# Shaping a minibinder against a DUF2255 family protein

A tryptophan in a loop marks the binding site on this DUF2255 family protein from Actinomycetes, offering both a broad aromatic ring and a backbone available for hydrogen bonding. Around it lie other aromatic residues, a short hydrophobic strand and several arginines.

Target sequence: MLVPGGHATTIGDMTWTADEVGLIGAAGELEIAVRRTDGSLRRWVPIWVVVVGPQVYVRSWYRRDTGWFGQVLRTSRAAIRVPGLQADVAVSDVGVSMRAEVDAAYTSKYGPAGAESMVTDAAAATTLRLSRVAL

Starting sequence of the 80-residue helical minibinder: SEGETEEERQRRLAEDVDDLYDRLEQPVPDPEKIFREAMRLIKKLKPKAKERYIDRLAAYIKEKFGDKFADVLEEVEALR

Structure prediction before any mutation:
Amino acid sequence: MLVPGGHATTIGDMTWTADEVGLIGAAGELEIAVRRTDGSLRRWVPIWVVVVGPQVYVRSWYRRDTGWFGQVLRTSRAAIRVPGLQADVAVSDVGVSMRAEVDAAYTSKYGPAGAESMVTDAAAATTLRLSRVAL
Amino acid sequence: SEGETEEERQRRLAEDVDDLYDRLEQPVPDPEKIFREAMRLIKKLKPKAKERYIDRLAAYIKEKFGDKFADVLEEVEALR
Repeated sequence: MLVPGGHATTIGDMTWTADEVGLIGAAGELEIAVRRTDGSLRRWVPIWVVVVGPQVYVRSWYRRDTGWFGQVLRTSRAAIRVPGLQADVAVSDVGVSMRAEVDAAYTSKYGPAGAESMVTDAAAATTLRLSRVAL
Repeated sequence: SEGETEEERQRRLAEDVDDLYDRLEQPVPDPEKIFREAMRLIKKLKPKAKERYIDRLAAYIKEKFGDKFADVLEEVEALR
């Protein structure tokens, strides 16, 4: 469903506010934590994060079944935090669908040399979009 | 109940180290910080798990960073 003058969200997902996008985009790293089946959080893992317009993306170097990447891919859920913001998120595996824009965001934020390993074919295929979980 | 068993604590320590190694599967601006936190946790593992995690970290530093962190690699090896 689309709302006039706004961006559409899917059921269970919410669009980040401009303030939230600002906090996430300004953070050098985002911390991600995966919930265990008992509801407790695993250790917060600092990872790189980029924003493209109102949307938030993260990557790994390659697809894997282990660690935070494998776990969020299986559950489609995580907790995240940056200075000034902590949220539960839905995780969408978007792969290469926005590759040009996400590659450019990594290069712009972390520099061409810094971002080199994140804009490979393998890394681009890991792209996940993070969105707020509706309460 | 009132606290973690030693087995539960060992499992959570290993999970935490796995998550730190996971962090290294992406470029980090200060990977030494991650190496040092991992070493701090590895010290608390029982000998068999400790050796396995040391092997993984040492191999990872050599493979991904070459000689860039040779001093940290020496500290990692000293944990054995």

Every structure and every effect on binding described here comes from computation, with no experimental measurement behind it. Each variant adds one mutation to the best design so far and is compared with that design.

## 1. D16L

D16L is predicted to bind more weakly than the starting design. In the binder's first helix, D16 only grazes target R43, and the leucine variant has no reliable pose. Losing a negative charge near an arginine may contribute, but so slight a contact explains little.

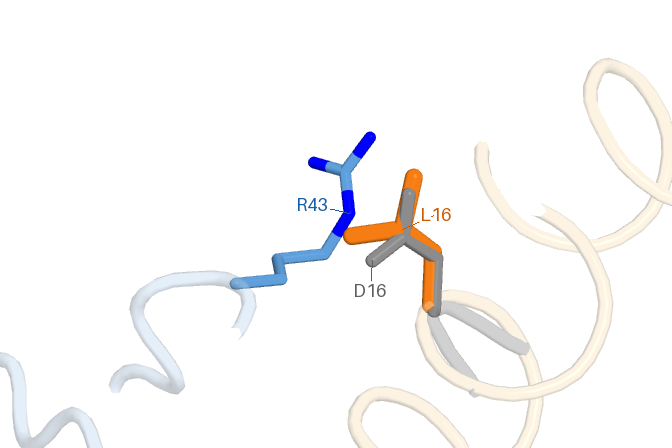
D16L laid onto the earlier design's pose, with the old side chain gray, the new one orange and target R43 blue. Dashes in these pictures mark polar contacts in a single prediction; only those that persist from model to model count as bonds in the text.

## 2. D16E

D16E also gives a predicted loss. Glutamate keeps the charge near target R43 and adds a methylene group, yet the binder again cannot be placed with confidence. Charge alone therefore cannot account for both results at this position.

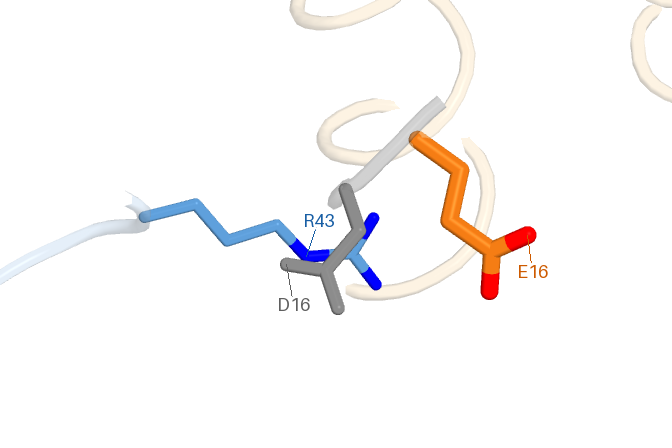
D16E beside target R43.

## 3. D22N

D22N is predicted to be damaging. Binder D22, in helix 1, forms a salt bridge with target R64, rests against G67 and W68, and hydrogen-bonds to the W68 backbone. Asparagine is similar in shape but neutral, so loss of the salt bridge is a plausible cause, although the variant's pose is uncertain.

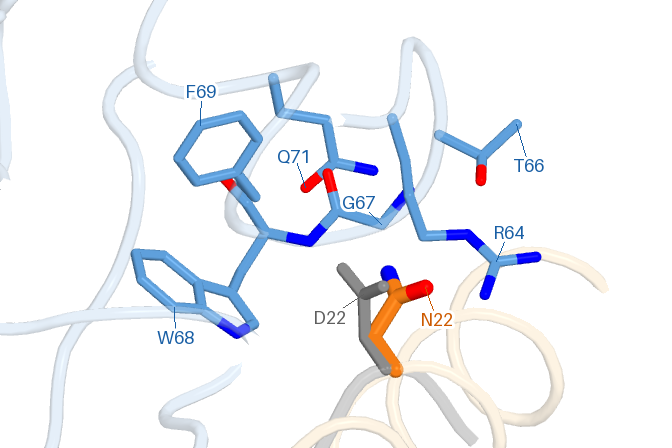
D22N among target R64, G67 and W68.

## 4. R23D

The R23D variant is predicted to bind worse. From helix 1, R23 lies against the target's strand residues V45 and P46. No dependable pose emerges with aspartate, which probably lacks the hydrocarbon length to cover this nonpolar patch.

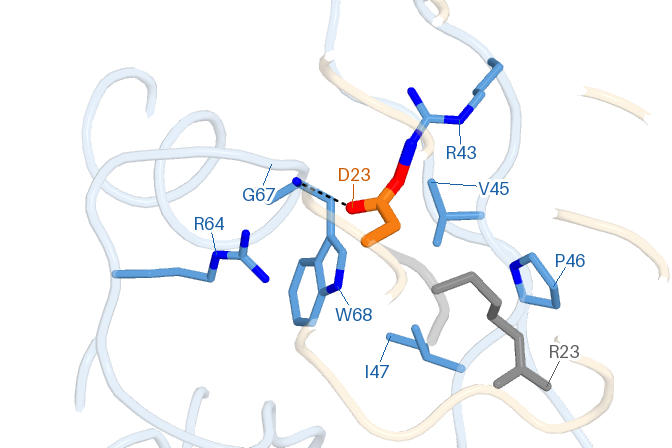
R23D with target V45, P46 and I47.

## 5. R12D

R12D brings a predicted loss. Binder R12, in helix 1, sits close to target R36, so reversing its charge might be expected to relieve repulsion. Instead the complex has no convincing arrangement, a result the original contact does not explain.

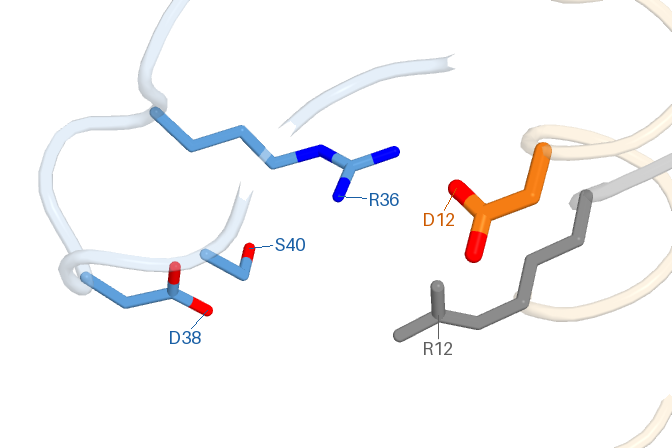
R12D near target R36, D38 and S40.

## 6. Q26F

Q26F is predicted to bind more weakly, leaving the starting design as the best so far. In the loop after helix 1, Q26 touches target I47 and hydrogen-bonds to the backbone of target W48. A phenylalanine side chain cannot make that bond, which may be why the variant finds no clear pose.

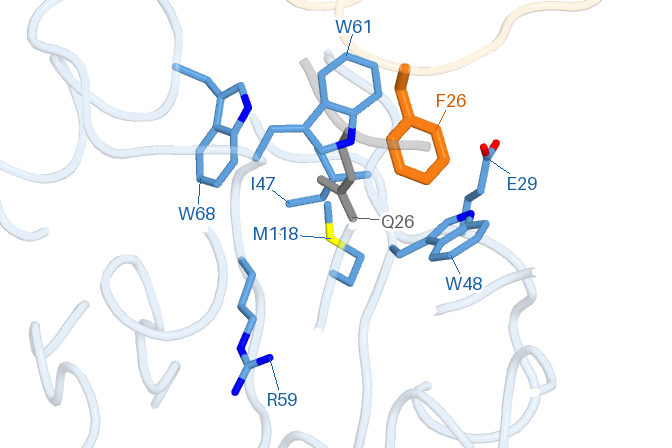
Q26F among target I47, W48, R59 and W61.

## 7. R56E

R56E is predicted to bind more tightly and is carried forward. In helix 3, R56 has no steady target contact, whereas E56 just reaches target R64. Elsewhere, binder D18 gains a salt bridge with that arginine, binder Y21 settles against it, and binder Q26 adds a hydrogen bond to the target's R59 backbone. Replacing a positive charge with a negative one may help the binder accommodate target R64, making the benefit largely indirect.

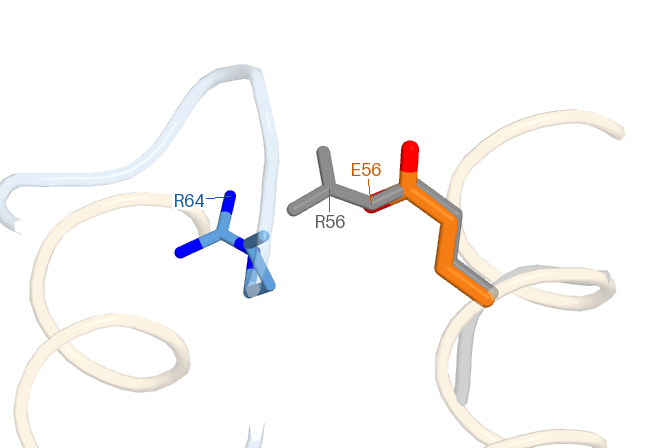
R56E near target R64, with the old binder laid onto the new pose.

## 8. P27Y

Added to the R56E design, P27Y is predicted to be damaging. The binder's loop proline nestles against target W48 and M118, and with tyrosine the pose becomes unreliable. Proline is compact and restricts the backbone, so a large aromatic replacement could crowd the site or loosen the loop.

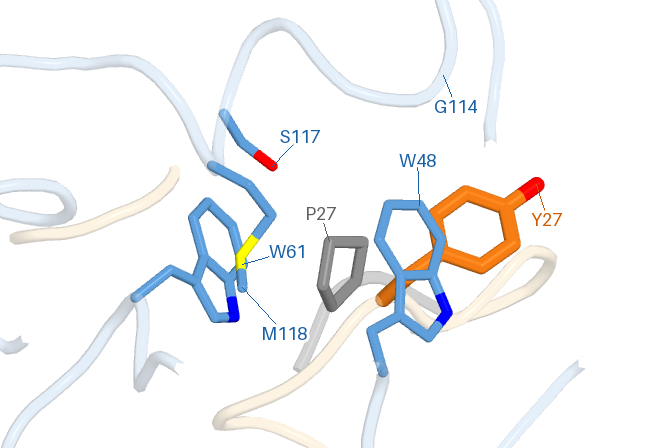
P27Y laid onto the earlier design's pose, with target W48, W61 and M118.

## 9. R23V

R23V produces a large predicted loss. In the best design so far, R23 leans on target P46, while the valine variant cannot be confidently positioned. Hydrophobicity alone appears insufficient. Valine and aspartate are both shorter than arginine and less favorable in a helix, and either property could explain their losses.

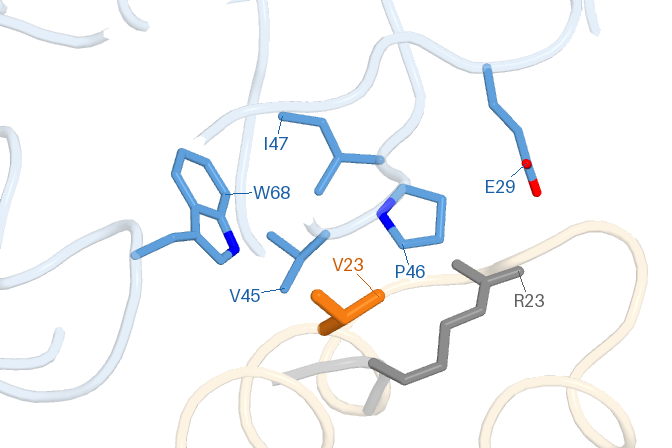
R23V facing target V45, P46 and I47.

## 10. Q26F

Q26F, now combined with R56E, is again predicted to bind worse. Here the glutamine contacts target I47 and hydrogen-bonds to the backbones of both W48 and R59. Phenylalanine leaves the pose unresolved, reinforcing the inference that this part of the target needs a polar partner despite its aromatic surroundings.

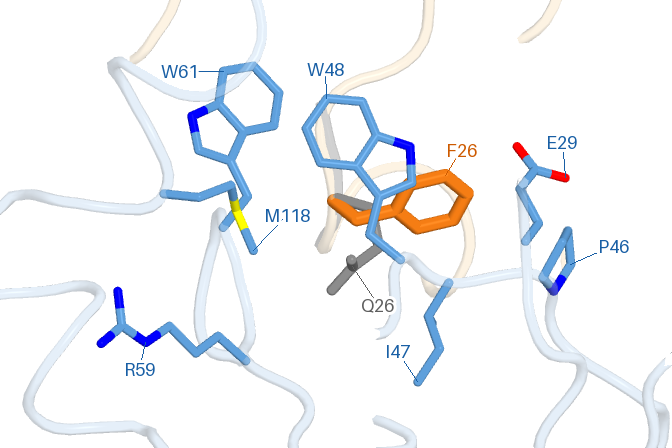
Q26F with target I47, W48 and R59.

## 11. D19Y

D19Y gives a large predicted gain and joins R56E in the best design so far. In helix 1, D19 lies against target R43 and forms a salt bridge with it. Tyrosine gives up that bridge but keeps the packing and extends it to target V45. Its ring probably covers the arginine and the neighboring nonpolar surface well enough to outweigh the lost charge pair.

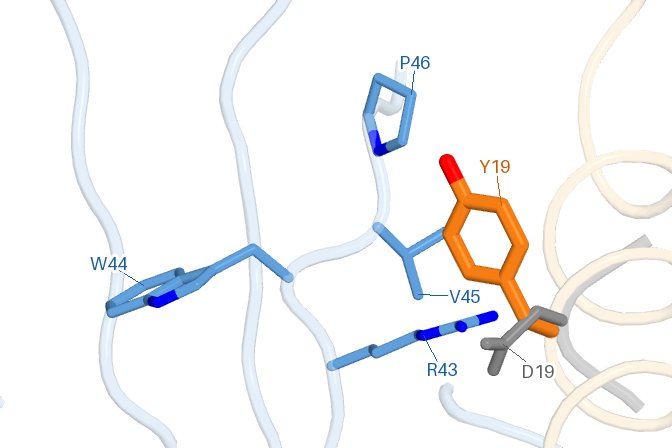
D19Y alongside target R43, W44, V45 and P46.

## 12. E25K

E25K is predicted to bind more weakly. At the end of helix 1, E25 hydrogen-bonds to target S60 and W68, forms a salt bridge with R64, and pairs backbone to backbone with W61. Lysine keeps the backbone pairing and reaches the backbone of target T66, but loses the other links. Binder Y21 and D22 also lose their packing and salt bridge, respectively, with target R64, suggesting that the added positive charge disturbs this arginine.

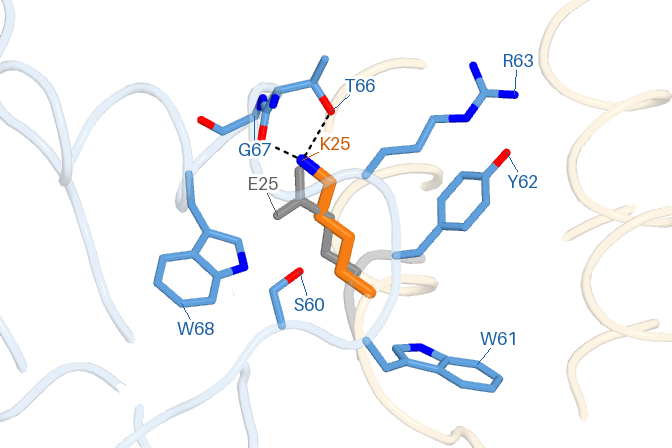
E25K among target S60, W61, T66 and W68.

## 13. Y60L

Y60L is predicted to be tolerated, with no clear gain, and is not kept. Both side chains pack from helix 3 against target Y62. Binder E63 loses its contact with that tyrosine, and binder K64 loses its hydrogen bond to the target's W61 backbone, so neither interaction appears essential.

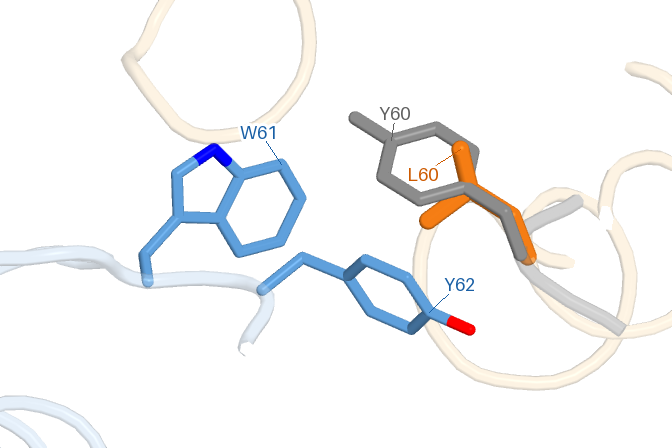
Y60L beside target W61 and Y62.

## 14. D16E

With R56E and D19Y present, D16E leaves predicted binding about the same, and D16 stays. Either acid forms a salt bridge with target R43. The same mutation gives a predicted loss in the starting design, perhaps because that interface is more easily upset by small changes.

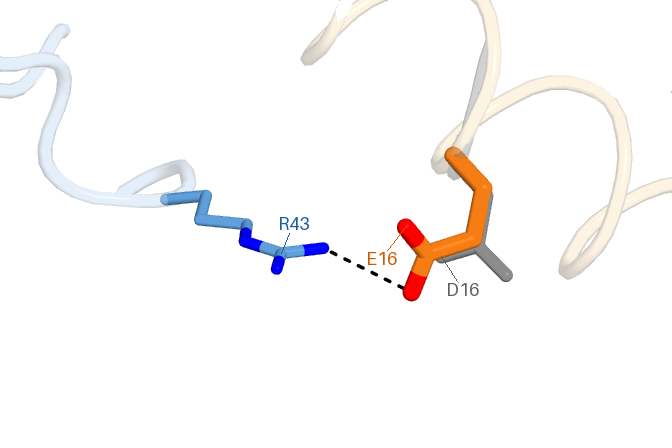
D16E and target R43.

## 15. K64M

K64M is predicted to bind about equally well and is not carried forward. In helix 3, methionine preserves lysine's packing against target W61 and Y62 but drops the hydrogen bond to the W61 backbone. Binder E25 also loses a hydrogen bond to target S60. A long side chain seems to matter more here than a charged tip.

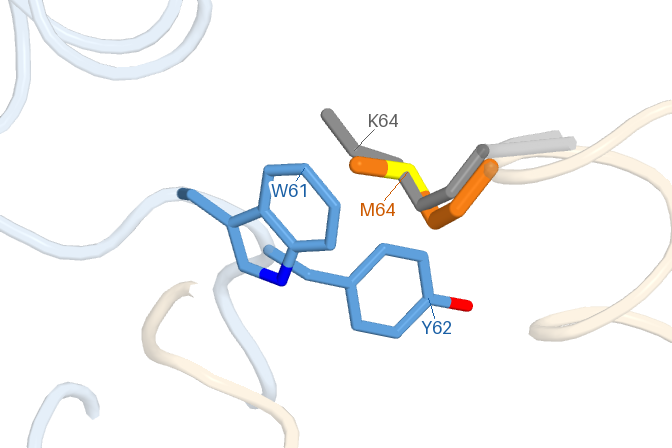
K64M against target W61 and Y62.

## 16. A59L

A59L is predicted to be neutral, so alanine remains. Either residue at this helix 3 position only brushes target Y62. Binder E63 gains a hydrogen bond to that tyrosine, apparently to little effect.

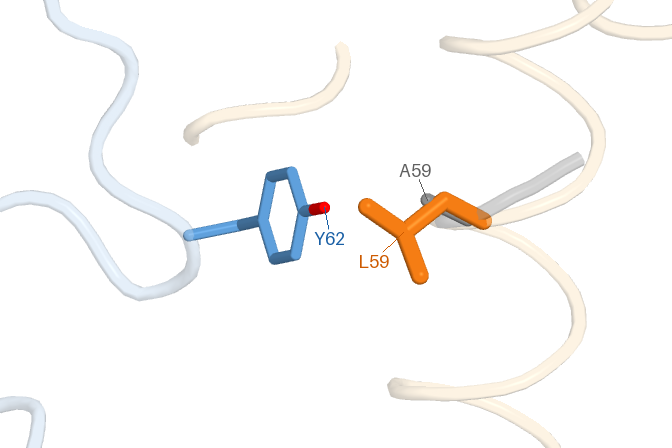
A59L near target Y62.

## 17. E25S

E25S is predicted to be advantageous and is kept. Serine retains the backbone pairing with target W61 and a hydrogen bond to W68, while giving up glutamate's links to S60 and R64. Binder E56 now packs against target Y62 and hydrogen-bonds to it, as binder E63 loses its packing there. A small polar residue may fit this spot more comfortably than either glutamate or lysine.

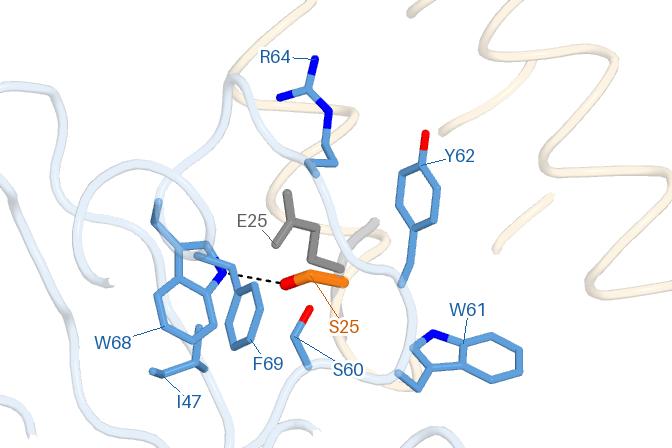
E25S among target S60, W61, Y62, R64 and W68.

## What the target wants from a binder

The best design overall carries R56E, D19Y and E25S, and is predicted to bind far more tightly than the start, in a confidently modelled pose.

Final sequence: SEGETEEERQRRLAEDVDYLYDRLSQPVPDPEKIFREAMRLIKKLKPKAKERYIDELAAYIKEKFGDKFADVLEEVEALR

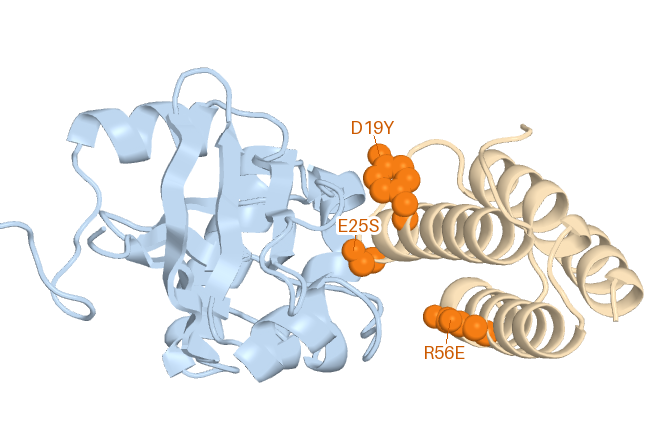
The final complex, with the target pale blue, the binder pale orange and the side chains changed by D19Y, E25S and R56E as orange spheres.

Along the target's R43, V45 and P46, the predictions favor broad packing from an aromatic residue at binder position 19 and a long side chain at 23. Around target R64 they favor acids, supplied by binder D18, D22 and E56, with Y21 packing alongside. Binder E15 and D16 pair with target R36 and R43.

Near target W61, the favored arrangement is a small polar residue at binder position 25, glutamine at 26 to bond with the target backbone, and proline at 27 against target W48 and M118. Binder positions 60, 64 and 65 cover target W61 and Y62, with leucine tolerated at 60 and methionine at 64.

In the binder, the predictions argue against positive charge at 25 or 56, neutralizing D22, shortening R23, and aromatic bulk at 26 or 27. R12D and D16L are also disfavored, though both are tried only in the starting design. Salt bridges deserve judgment one at a time, since two of the predicted gains come with giving one up.